Shaping a nanobody against a hydrogenase formation chaperone

The target is a HypC/HybG/HupF family hydrogenase formation chaperone from Lachnospiraceae, or possibly one domain of it: MCSCLGKTPKGGEIMCIAVPGRVIAVYQEKARVSIWGIEEEINIIFLEDVKVGEWVLIHTGYAIGKIEEQSAKEAQAFLKSLGEH

The starting binder is a nanobody of 124 residues: QVQLQESGGGLVQAGESLRLSCAASGGTSSIKVMGWFRQAPGKEREFVASILVRFGLTYAMDFVKGRFTISRDNSKNTLYLQMNSLKPEDTAVYYCAAERRNYLSRSEGAYDYWGQGTQVTVSS

Structure prediction before any mutation:
Amino acid sequence: MCSCLGKTPKGGEIMCIAVPGRVIAVYQEKARVSIWGIEEEINIIFLEDVKVGEWVLIHTGYAIGKIEEQSAKEAQAFLKSLGEH
Amino acid sequence: QVQLQESGGGLVQAGESLRLSCAASGGTSSIKVMGWFRQAPGKEREFVASILVRFGLTYAMDFVKGRFTISRDNSKNTLYLQMNSLKPEDTAVYYCAAERRNYLSRSEGAYDYWGQGTQVTVSS
């Protein structure tokens, strides 16, 4: 389980992590998204106007927000550093 | 129609804390992201932190991580910025901003609604 808790990391709360992915294809309520080069089908019902090439934040099979490419790449780098152990 | 009103600014000594508030009213169900920007004298407005309203995911710049905390009270439609260990470099007008598209952007141009700002002054 990883979800956004609405609390800050400094307060000792569980840090919420949403995984960034790049949109490869868009269907009506779903999108195919590349996450670390692995393609997954993600539900996009919470977002409007999702386009190929955009970056989305993914939590539990849903895209919950959009993010700029530079910010997505920074988040990917951070998450990769955590997973190396 | 959406209105944002900041409060909680003031004059403090270096090392002290302040909590800023931003009350949202009018059409608030359309707001998907809220955030804070700041503008120091003679500088461009810069992104500080933002939060996805529905999901609570936060995003903050490195220069404030560990010192500033963004949060939101959904029942009151109020955004907060807890600022600890304040430095003179944090002196600025702080602006609340909101947008309707679930886009966690650092760019001020991505935000639809803005407050009037609240002054924070940190003396050494």
């Amino acid at each position: 389980m990883c979800s956004c808790l609405g609390k800050t990391p400094k307060g000792g709360e569980i840090m919420c992590i949403a995984v960034p992915g790049r949109v490869i294809a868009v269907y009506q309520e779903k999108a195919r998204v590349s996450i670390w080069g692995i393609e997954e089908e993600i539900n996009i019902i919470f977002l409007e106007d999702v386009k190929v090439g955009e970056w989305v934040l993914i939590h539990t099979g849903y895209a919950i927000g959009k993010i700029e490419e530079q910010s997505a790449k920074e988040a990917q780098a951070f998450l990769k550093s955590l997973g190396e152990h | 129609q959406v209105q944002l009103q900041e409060s909680g600014g003031g004059l403090v000594q270096a090392g002290e804390s302040l909590r800023l508030s931003c009350a949202a009213s009018g059409g608030t169900s359309s707001i998907k992201v809220m955030g804070w920007f700041r503008q120091a004298p003679g500088k461009e407005r810069e992104f500080v932190a933002s939060i996805l309203v529905r999901f609570g995911l936060t995003y903050a710049m490195d220069f404030v991580k560990g010192r500033f905390t963004i949060s939101r009270d959904n029942s009151k439609n109020t955004l907060y910025l807890q600022m600890n260990s304040l430095k003179p470099e944090d002196t600025a007008v702080y602006y609340c901003a909101a947008e309707r598209r679930n886009y966690l952007s650092r760019s001020e141009g991505a935000y639809d609604y803005w407050g009037q700002g609240t002054q924070v002054t940190v003396s050494s």

The target's site combines strand residues (Cys16 to Ala18, Leu57, His59, Ile64 to Ile67), loop residues such as Phe46 and Glu68, and a helical face from Ser71 to Leu79. Numbering runs sequentially along each chain, without an antibody scheme, and substitutions are always in the binder. All structures and binding changes here are computed, and none has been measured.

The first variant changes binder Leu57 to Phe and Tyr59 to Pro in CDR2, and Leu104 to Phe in CDR3. Binder Leu57 touches target Cys4, Ala18 and Leu57, Tyr59 hydrogen-bonds to target Ser71, and Leu104 pairs backbones with target Lys66. Does this strengthen or weaken the complex? It is predicted to strengthen it, and the variant becomes the running best.

The binder shifts, setting Phe57 against target Cys16, Ile17, Ala18, His59 and Ile64, and Pro59 against target Leu57 and Ile67. Phe104 meets target Ile67 and Ser71 and adds a backbone bond to Glu68, while binder Thr58 pairs backbones with target Cys16 and Ala18. The new packing and pairing probably outweigh the hydrogen bonds lost, though no single substitution can take the credit.

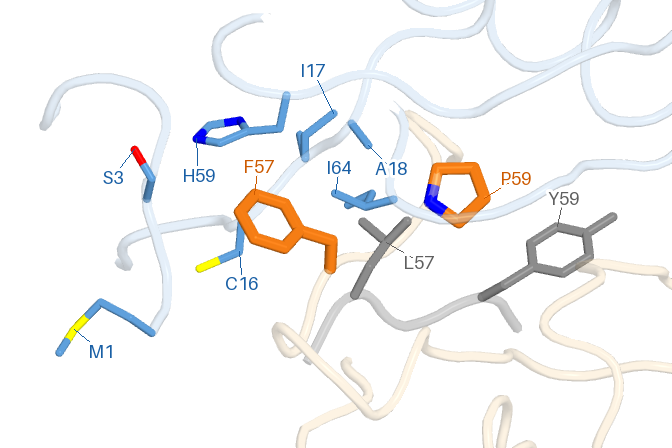
Leu57 to Phe and Tyr59 to Pro near target Cys16, Ala18 and Ile64, with old side chains gray, new ones orange and target residues blue. In every panel, a dashed line is a polar contact in that particular model; some don't hold up in repeat predictions, and the text doesn't count them.

Binder Tyr103 lies against target Lys66, Ile67 and Glu68, and Arg106 forms a salt bridge with target Glu74. Might changing Tyr103 to Phe and Arg106 to Ile give poorer binding? Yes, much poorer binding is expected. Phe103 keeps the same neighbours, and the Ile106 backbone bonds to target Ser71. The missing hydroxyl, the exchange of a charge for a hydrophobic group, or both may be responsible.

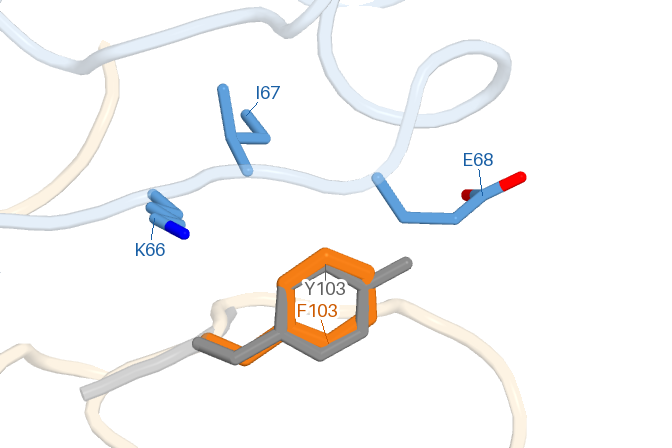
Tyr103 to Phe beside target Lys66, Ile67 and Glu68.

Next come Arg54 to Trp, at a contact with target Phe46, and Tyr103 to Thr, along target Lys66 to Glu68. Does this variant weaken or strengthen the association? It greatly weakens the predicted association. The model cannot place the binder reliably, so losing the tyrosine ring is only a candidate explanation.

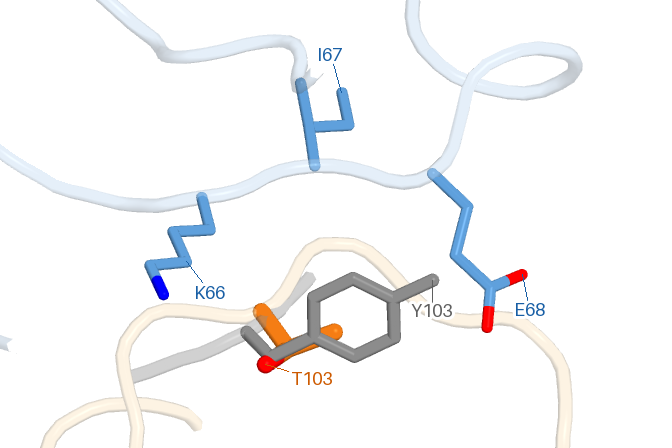
Tyr103 to Thr with target Lys66, Ile67 and Glu68.

Binder Thr28 has no stable target contact, Phe57 covers the patch around target Ile17 and Ile64, and Arg106 pairs with target Glu74. Is binding diminished by Thr28 to Ile, Phe57 to Ile and Arg106 to Asp? Yes, predicted binding falls. Ile57 retains the ring's partners, but Asp106 sits close to target Glu68 and Glu74, where like charges probably repel.

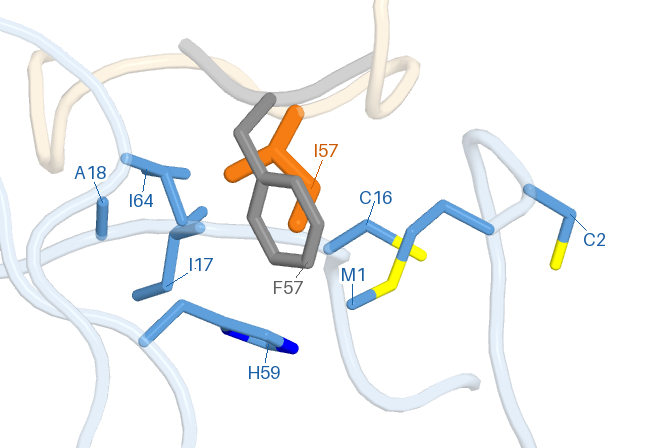
Phe57 to Ile among target Cys16, Ile17, His59 and Ile64.

Another variant combines Phe55 to His, Gly56 to Asp and Tyr103 to His. Phe55 rests on target Phe46 and Ile64, Gly56 grazes target Cys16, and Tyr103 lines target Lys66 to Glu68. Would adopting it improve on the running best? No, it is a large predicted setback. No dependable arrangement emerges, perhaps because more polar side chains pack poorly here.

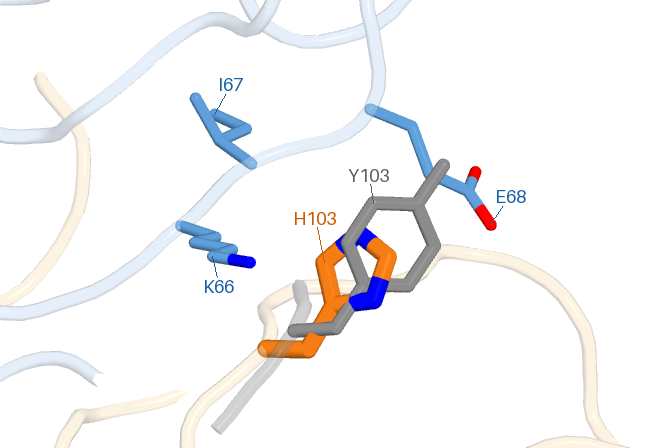
Tyr103 to His alongside target Lys66, Ile67 and Glu68.

Binder Leu52 touches target Leu57 and Ile64, while Ser105 touches target Glu68. Do Leu52 to Met and Ser105 to Phe strengthen or weaken the complex? They weaken it sharply in the prediction, leaving its geometry uncertain. A bulky ring may fit badly beside the glutamate, or flexible methionine may pack less well than leucine.

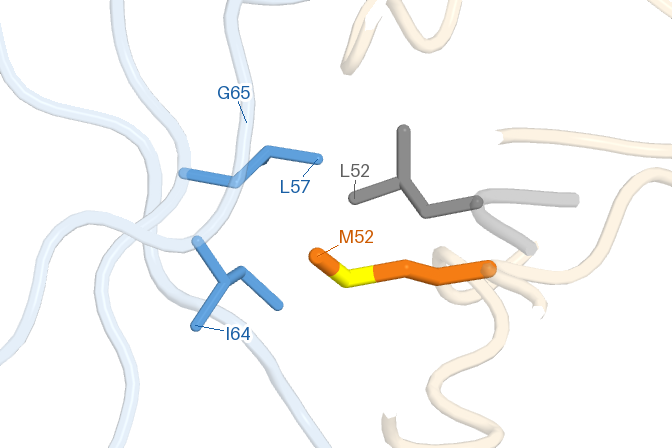
Leu52 to Met near target Leu57, Ile64 and Gly65.

Now take Gly56 to Leu, Phe57 to Leu and Ser105 to Asn, where the old residues respectively brush target Cys16, cover the target's Ile17 patch and touch its Glu68. Might this variant bind more poorly? Yes, it is expected to bind far more poorly. Binder Leu56 finds no lasting partner, binder Leu57 lacks the contact with target Ala18, and Asn105 stays against target Glu68. Reduced packing may contribute, but these small differences hardly explain so large a loss.

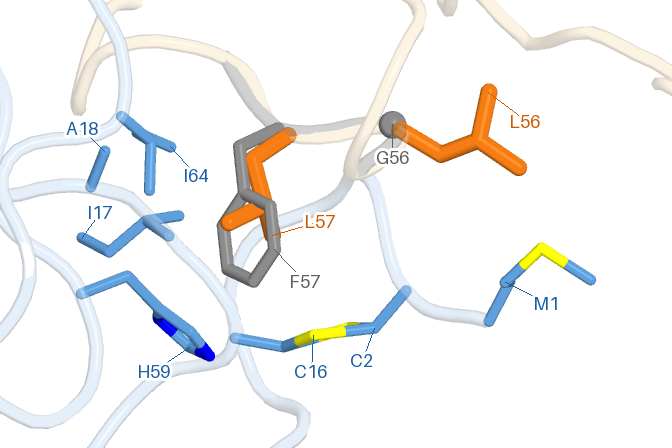
Phe57 to Leu and Gly56 to Leu near target Cys16, Ala18 and Ile64.

Phe57 to Ser and Tyr103 to Gly remove the rings lying on the target's Ile17 patch and its Lys66 to Glu68 stretch. Does the association weaken or strengthen? It is computed to weaken greatly. The binder has no reliable placement, plausibly because both loops lose packing surface at once.

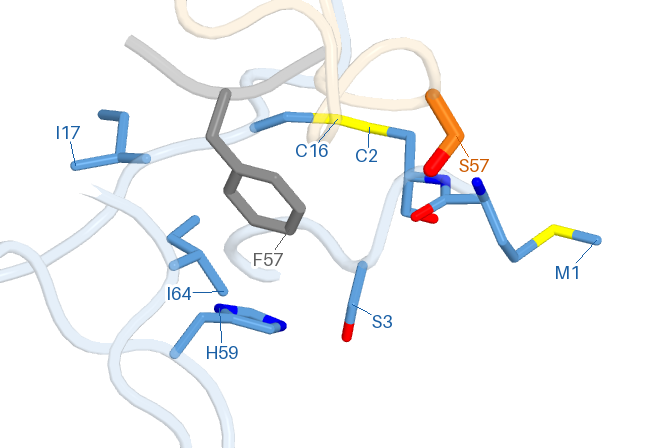
Phe57 to Ser, laid onto the earlier design's pose, near target Cys16, Ile17 and His59.

Binder Phe104 contacts target Ile67 and Ser71, and Arg106 bridges to target Glu74. Is binding diminished by Phe104 to Val and Arg106 to Thr? No, predicted binding is about the same, and the running best stays. Val104 keeps both backbone bonds and touches target Leu57 and Ile67, while Thr106 only skims target Glu68 and Ser71. The salt bridge seems dispensable here, although new contacts from binder Ala60 to target Ala18 and Val19 may compensate.

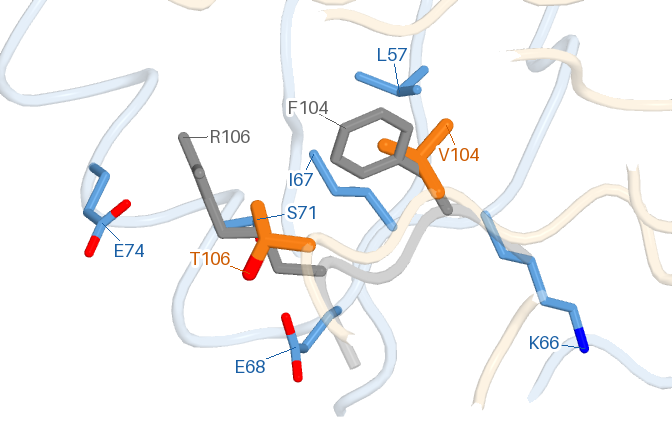
Phe104 to Val and Arg106 to Thr with target Leu57, Ile67, Ser71 and Glu74.

Consider Phe57 to Tyr on the target's Ile17 patch, Thr58 to Ala at the backbone pairing with target Cys16 and Ala18, and Arg106 to Leu at the salt bridge. Would this swap improve the binder? No, a major setback is predicted. Ala58 preserves the pairing, and Leu106 lies against target Ser71 and Glu74. Tyr57 hydrogen-bonds to target His59 but leaves Ile17 and Ala18, suggesting that the hydroxyl draws the ring off its seat.

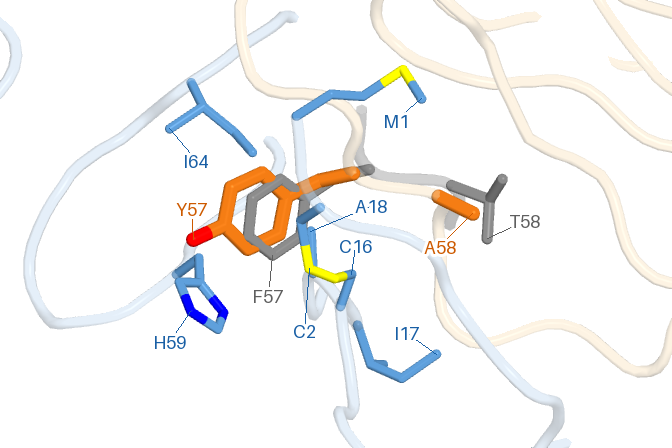
Phe57 to Tyr and Thr58 to Ala near target Cys16, Ala18 and His59.

Binder Arg54 touches target Phe46, Phe57 covers the target's Ile17 patch, and Asn102 hydrogen-bonds to the backbone of target Ile64. Do Arg54 to Val, Phe57 to Ile and Asn102 to Pro strengthen or weaken the complex? They weaken the modelled complex. Val54 makes no stable contact, Ile57 keeps the same neighbours, and Pro102 meets target Leu47 but gives up the bond to Ile64. That loss and the smaller side chain at 57 are plausible costs.

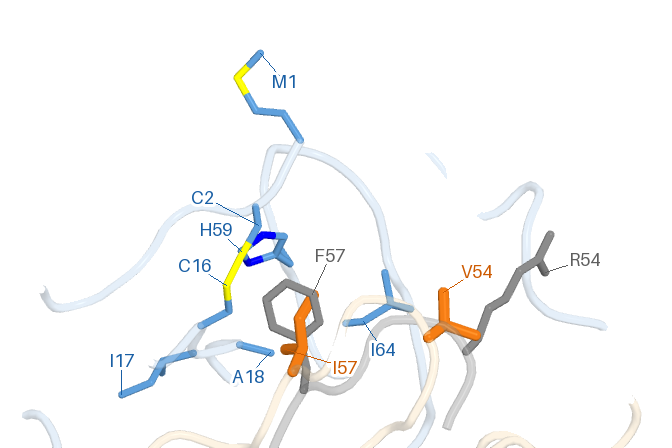
Phe57 to Ile and Arg54 to Val with target Cys16, Ile17, His59 and Ile64.

Phe57 to Trp enlarges the ring on the target's Ile17 patch, while Tyr103 to Ala removes the one along target Lys66 to Glu68. Should we expect poorer binding? Yes, the predicted drop is large. Without a trustworthy model of the complex, crowding at 57 cannot be separated from lost packing at 103.

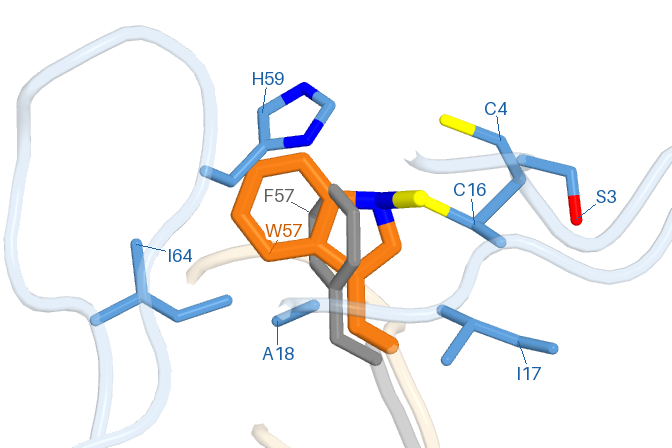
Phe57 to Trp among target Cys16, Ile17, His59 and Ile64.

Binder Phe104 rests on target Ile67 and Ser71, with Ser105 against target Glu68. Do Phe104 to Tyr and Ser105 to Lys weaken or strengthen the association? They are predicted to weaken it greatly. Both new residues keep the old partners, so the contacts do not explain the result. Despite its charge, the lysine shows no salt bridge to target Glu68.

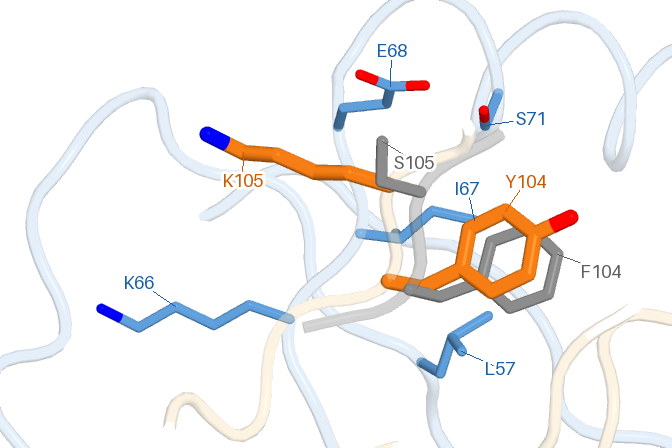
Phe104 to Tyr and Ser105 to Lys beside target Ile67, Glu68 and Ser71.

Binder Phe55 touches target Phe46 and Ile64, and Gly56 just reaches target Cys16. Is binding diminished by Phe55 to Tyr and Gly56 to Asp? Yes, computed binding is diminished. Tyr55 retains only target Ile64, and Asp56 remains a marginal contact. Losing target Phe46, or glycine's backbone freedom, could account for this.

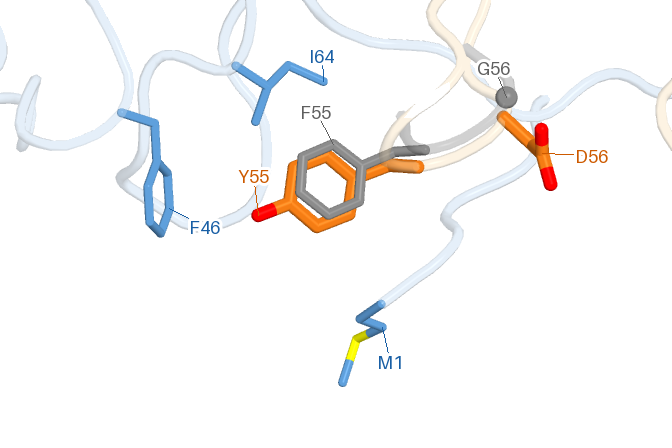
Phe55 to Tyr and Gly56 to Asp near target Phe46 and Ile64.

Leu52 to His, Pro59 to Ala and Phe104 to His alter residues that together cover target Leu57, Ile64, Ile67 and Ser71. Would this variant improve on the running best? No, the prediction is a severe setback, with no well-defined binding mode. Polar histidines and a small alanine probably make a poor cover for this largely hydrophobic surface.

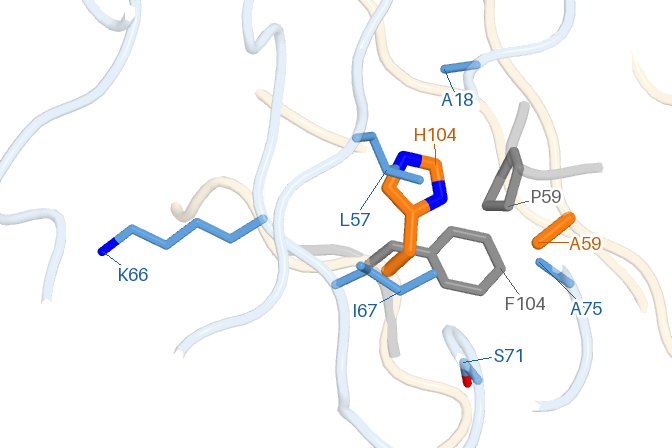
Phe104 to His and Pro59 to Ala, laid onto the earlier design's pose, near target Leu57, Ile67 and Ser71.

Binder Asn102 bonds to the target backbone at Ile64 and Lys66, while Ser105 and Arg106 meet target Glu68 and Glu74. Do Asn102 to Asp, Ser105 to Glu and Arg106 to Ile strengthen or weaken the complex? A much weaker complex is predicted, and its contacts are unresolved. Aspartate lacks asparagine's side-chain hydrogen bond donor, and a more negative loop may be repelled by the target's glutamates.

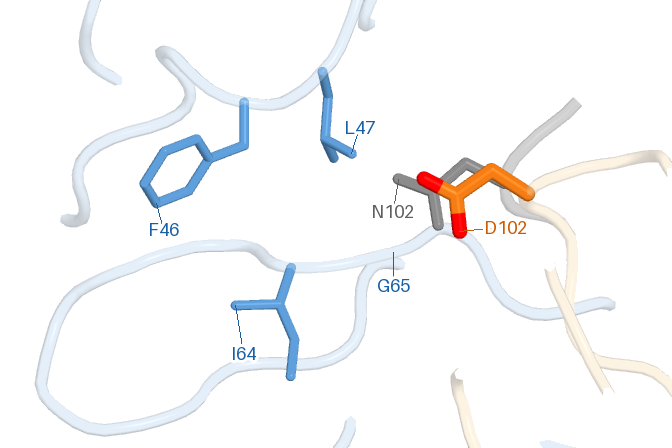
Asn102 to Asp near target Phe46, Leu47, Ile64 and Gly65.

Now Leu52 to Ser accompanies Asn102 to Phe and Ser105 to Asn, replacing residues that contact target Leu57, Ile64, Lys66 and Glu68. Might binding be poorer? Yes, it is expected to be far poorer. The binder cannot be positioned with confidence, possibly because it loses both a hydrophobic contact and a side-chain hydrogen bond around target Ile64.

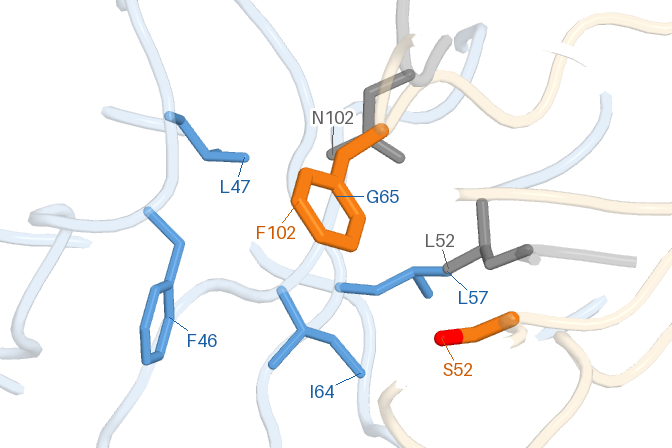
Asn102 to Phe and Leu52 to Ser with target Phe46, Leu57 and Ile64.

Binder Arg54 leans on target Phe46, and Phe104 on target Ile67 and Ser71. Do Arg54 to Thr and Phe104 to Trp weaken or strengthen the association? They strengthen the predicted association, and this variant becomes the running best. Thr54 has no lasting contact, Trp104 keeps the packing partners and both backbone bonds, and binder Leu52 gains target Gly65. The larger ring may cover the same surface more fully, though removing the arginine could also help.

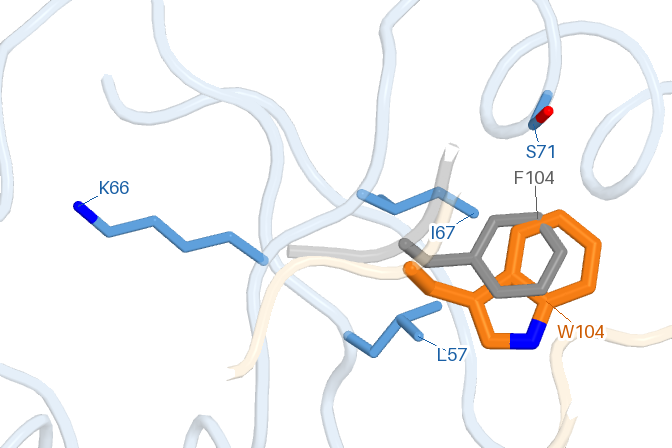
Phe104 to Trp beside target Leu57, Lys66, Ile67 and Ser71.

In this running best, Phe57 reaches target Cys2 as well as the Ile17 patch, Tyr103 lines target Lys66 to Glu68, and Ser105 hydrogen-bonds to that glutamate. Is binding diminished by Phe57 to Val, Tyr103 to Thr and Ser105 to Asp? Yes, it is predicted to fall. Val57 keeps only target Ile64, Thr103 loses target Glu68, and Asp105 brings a like charge beside it. Lost packing and repulsion probably outweigh new contacts with target Ile14 and Met15.

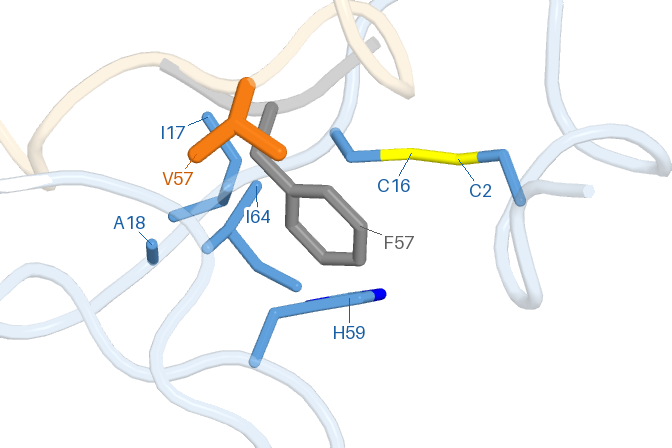
Phe57 to Val among target Cys2, Ile17, His59 and Ile64.

The overall best carries Arg54 to Thr, Leu57 to Phe, Tyr59 to Pro and Leu104 to Trp. Its interface is confidently modelled, and it is predicted to bind far better than the starting nanobody.

Its sequence is: QVQLQESGGGLVQAGESLRLSCAASGGTSSIKVMGWFRQAPGKEREFVASILVTFGFTPAMDFVKGRFTISRDNSKNTLYLQMNSLKPEDTAVYYCAAERRNYWSRSEGAYDYWGQGTQVTVSS

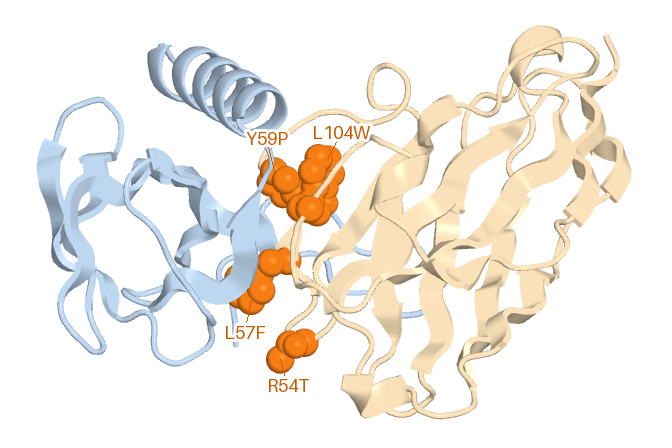
The final complex, with the target pale blue, the binder pale orange and side chains that differ from the start as orange spheres.

The predictions favor a binder that pairs backbones with two stretches of the target: Thr58 with target Cys16 and Ala18, and Asn102 and Trp104 with target Lys66 and Glu68. Around these bonds they favor hydrophobic packing, with leucine at binder position 52, phenylalanine at 57, proline at 59 and tryptophan at 104, where phenylalanine and valine also appear workable. Binder framework residues Ala60, Met61 and Asp62 extend the interface onto the target's helical face.

In CDR3 they also favor asparagine's hydrogen bond donor at 102, tyrosine at 103 and a small, polar serine at 105. Binder Arg106 complements target Glu74, although threonine is tolerated alongside Val104, and position 54 needs no steady contact. The predictions discourage replacing binder Phe57 or Tyr103, putting histidine or serine on the hydrophobic surface, and bringing acidic side chains near target Glu68 and Glu74. Because every variant changes several residues, each of these preferences is an inference from combinations.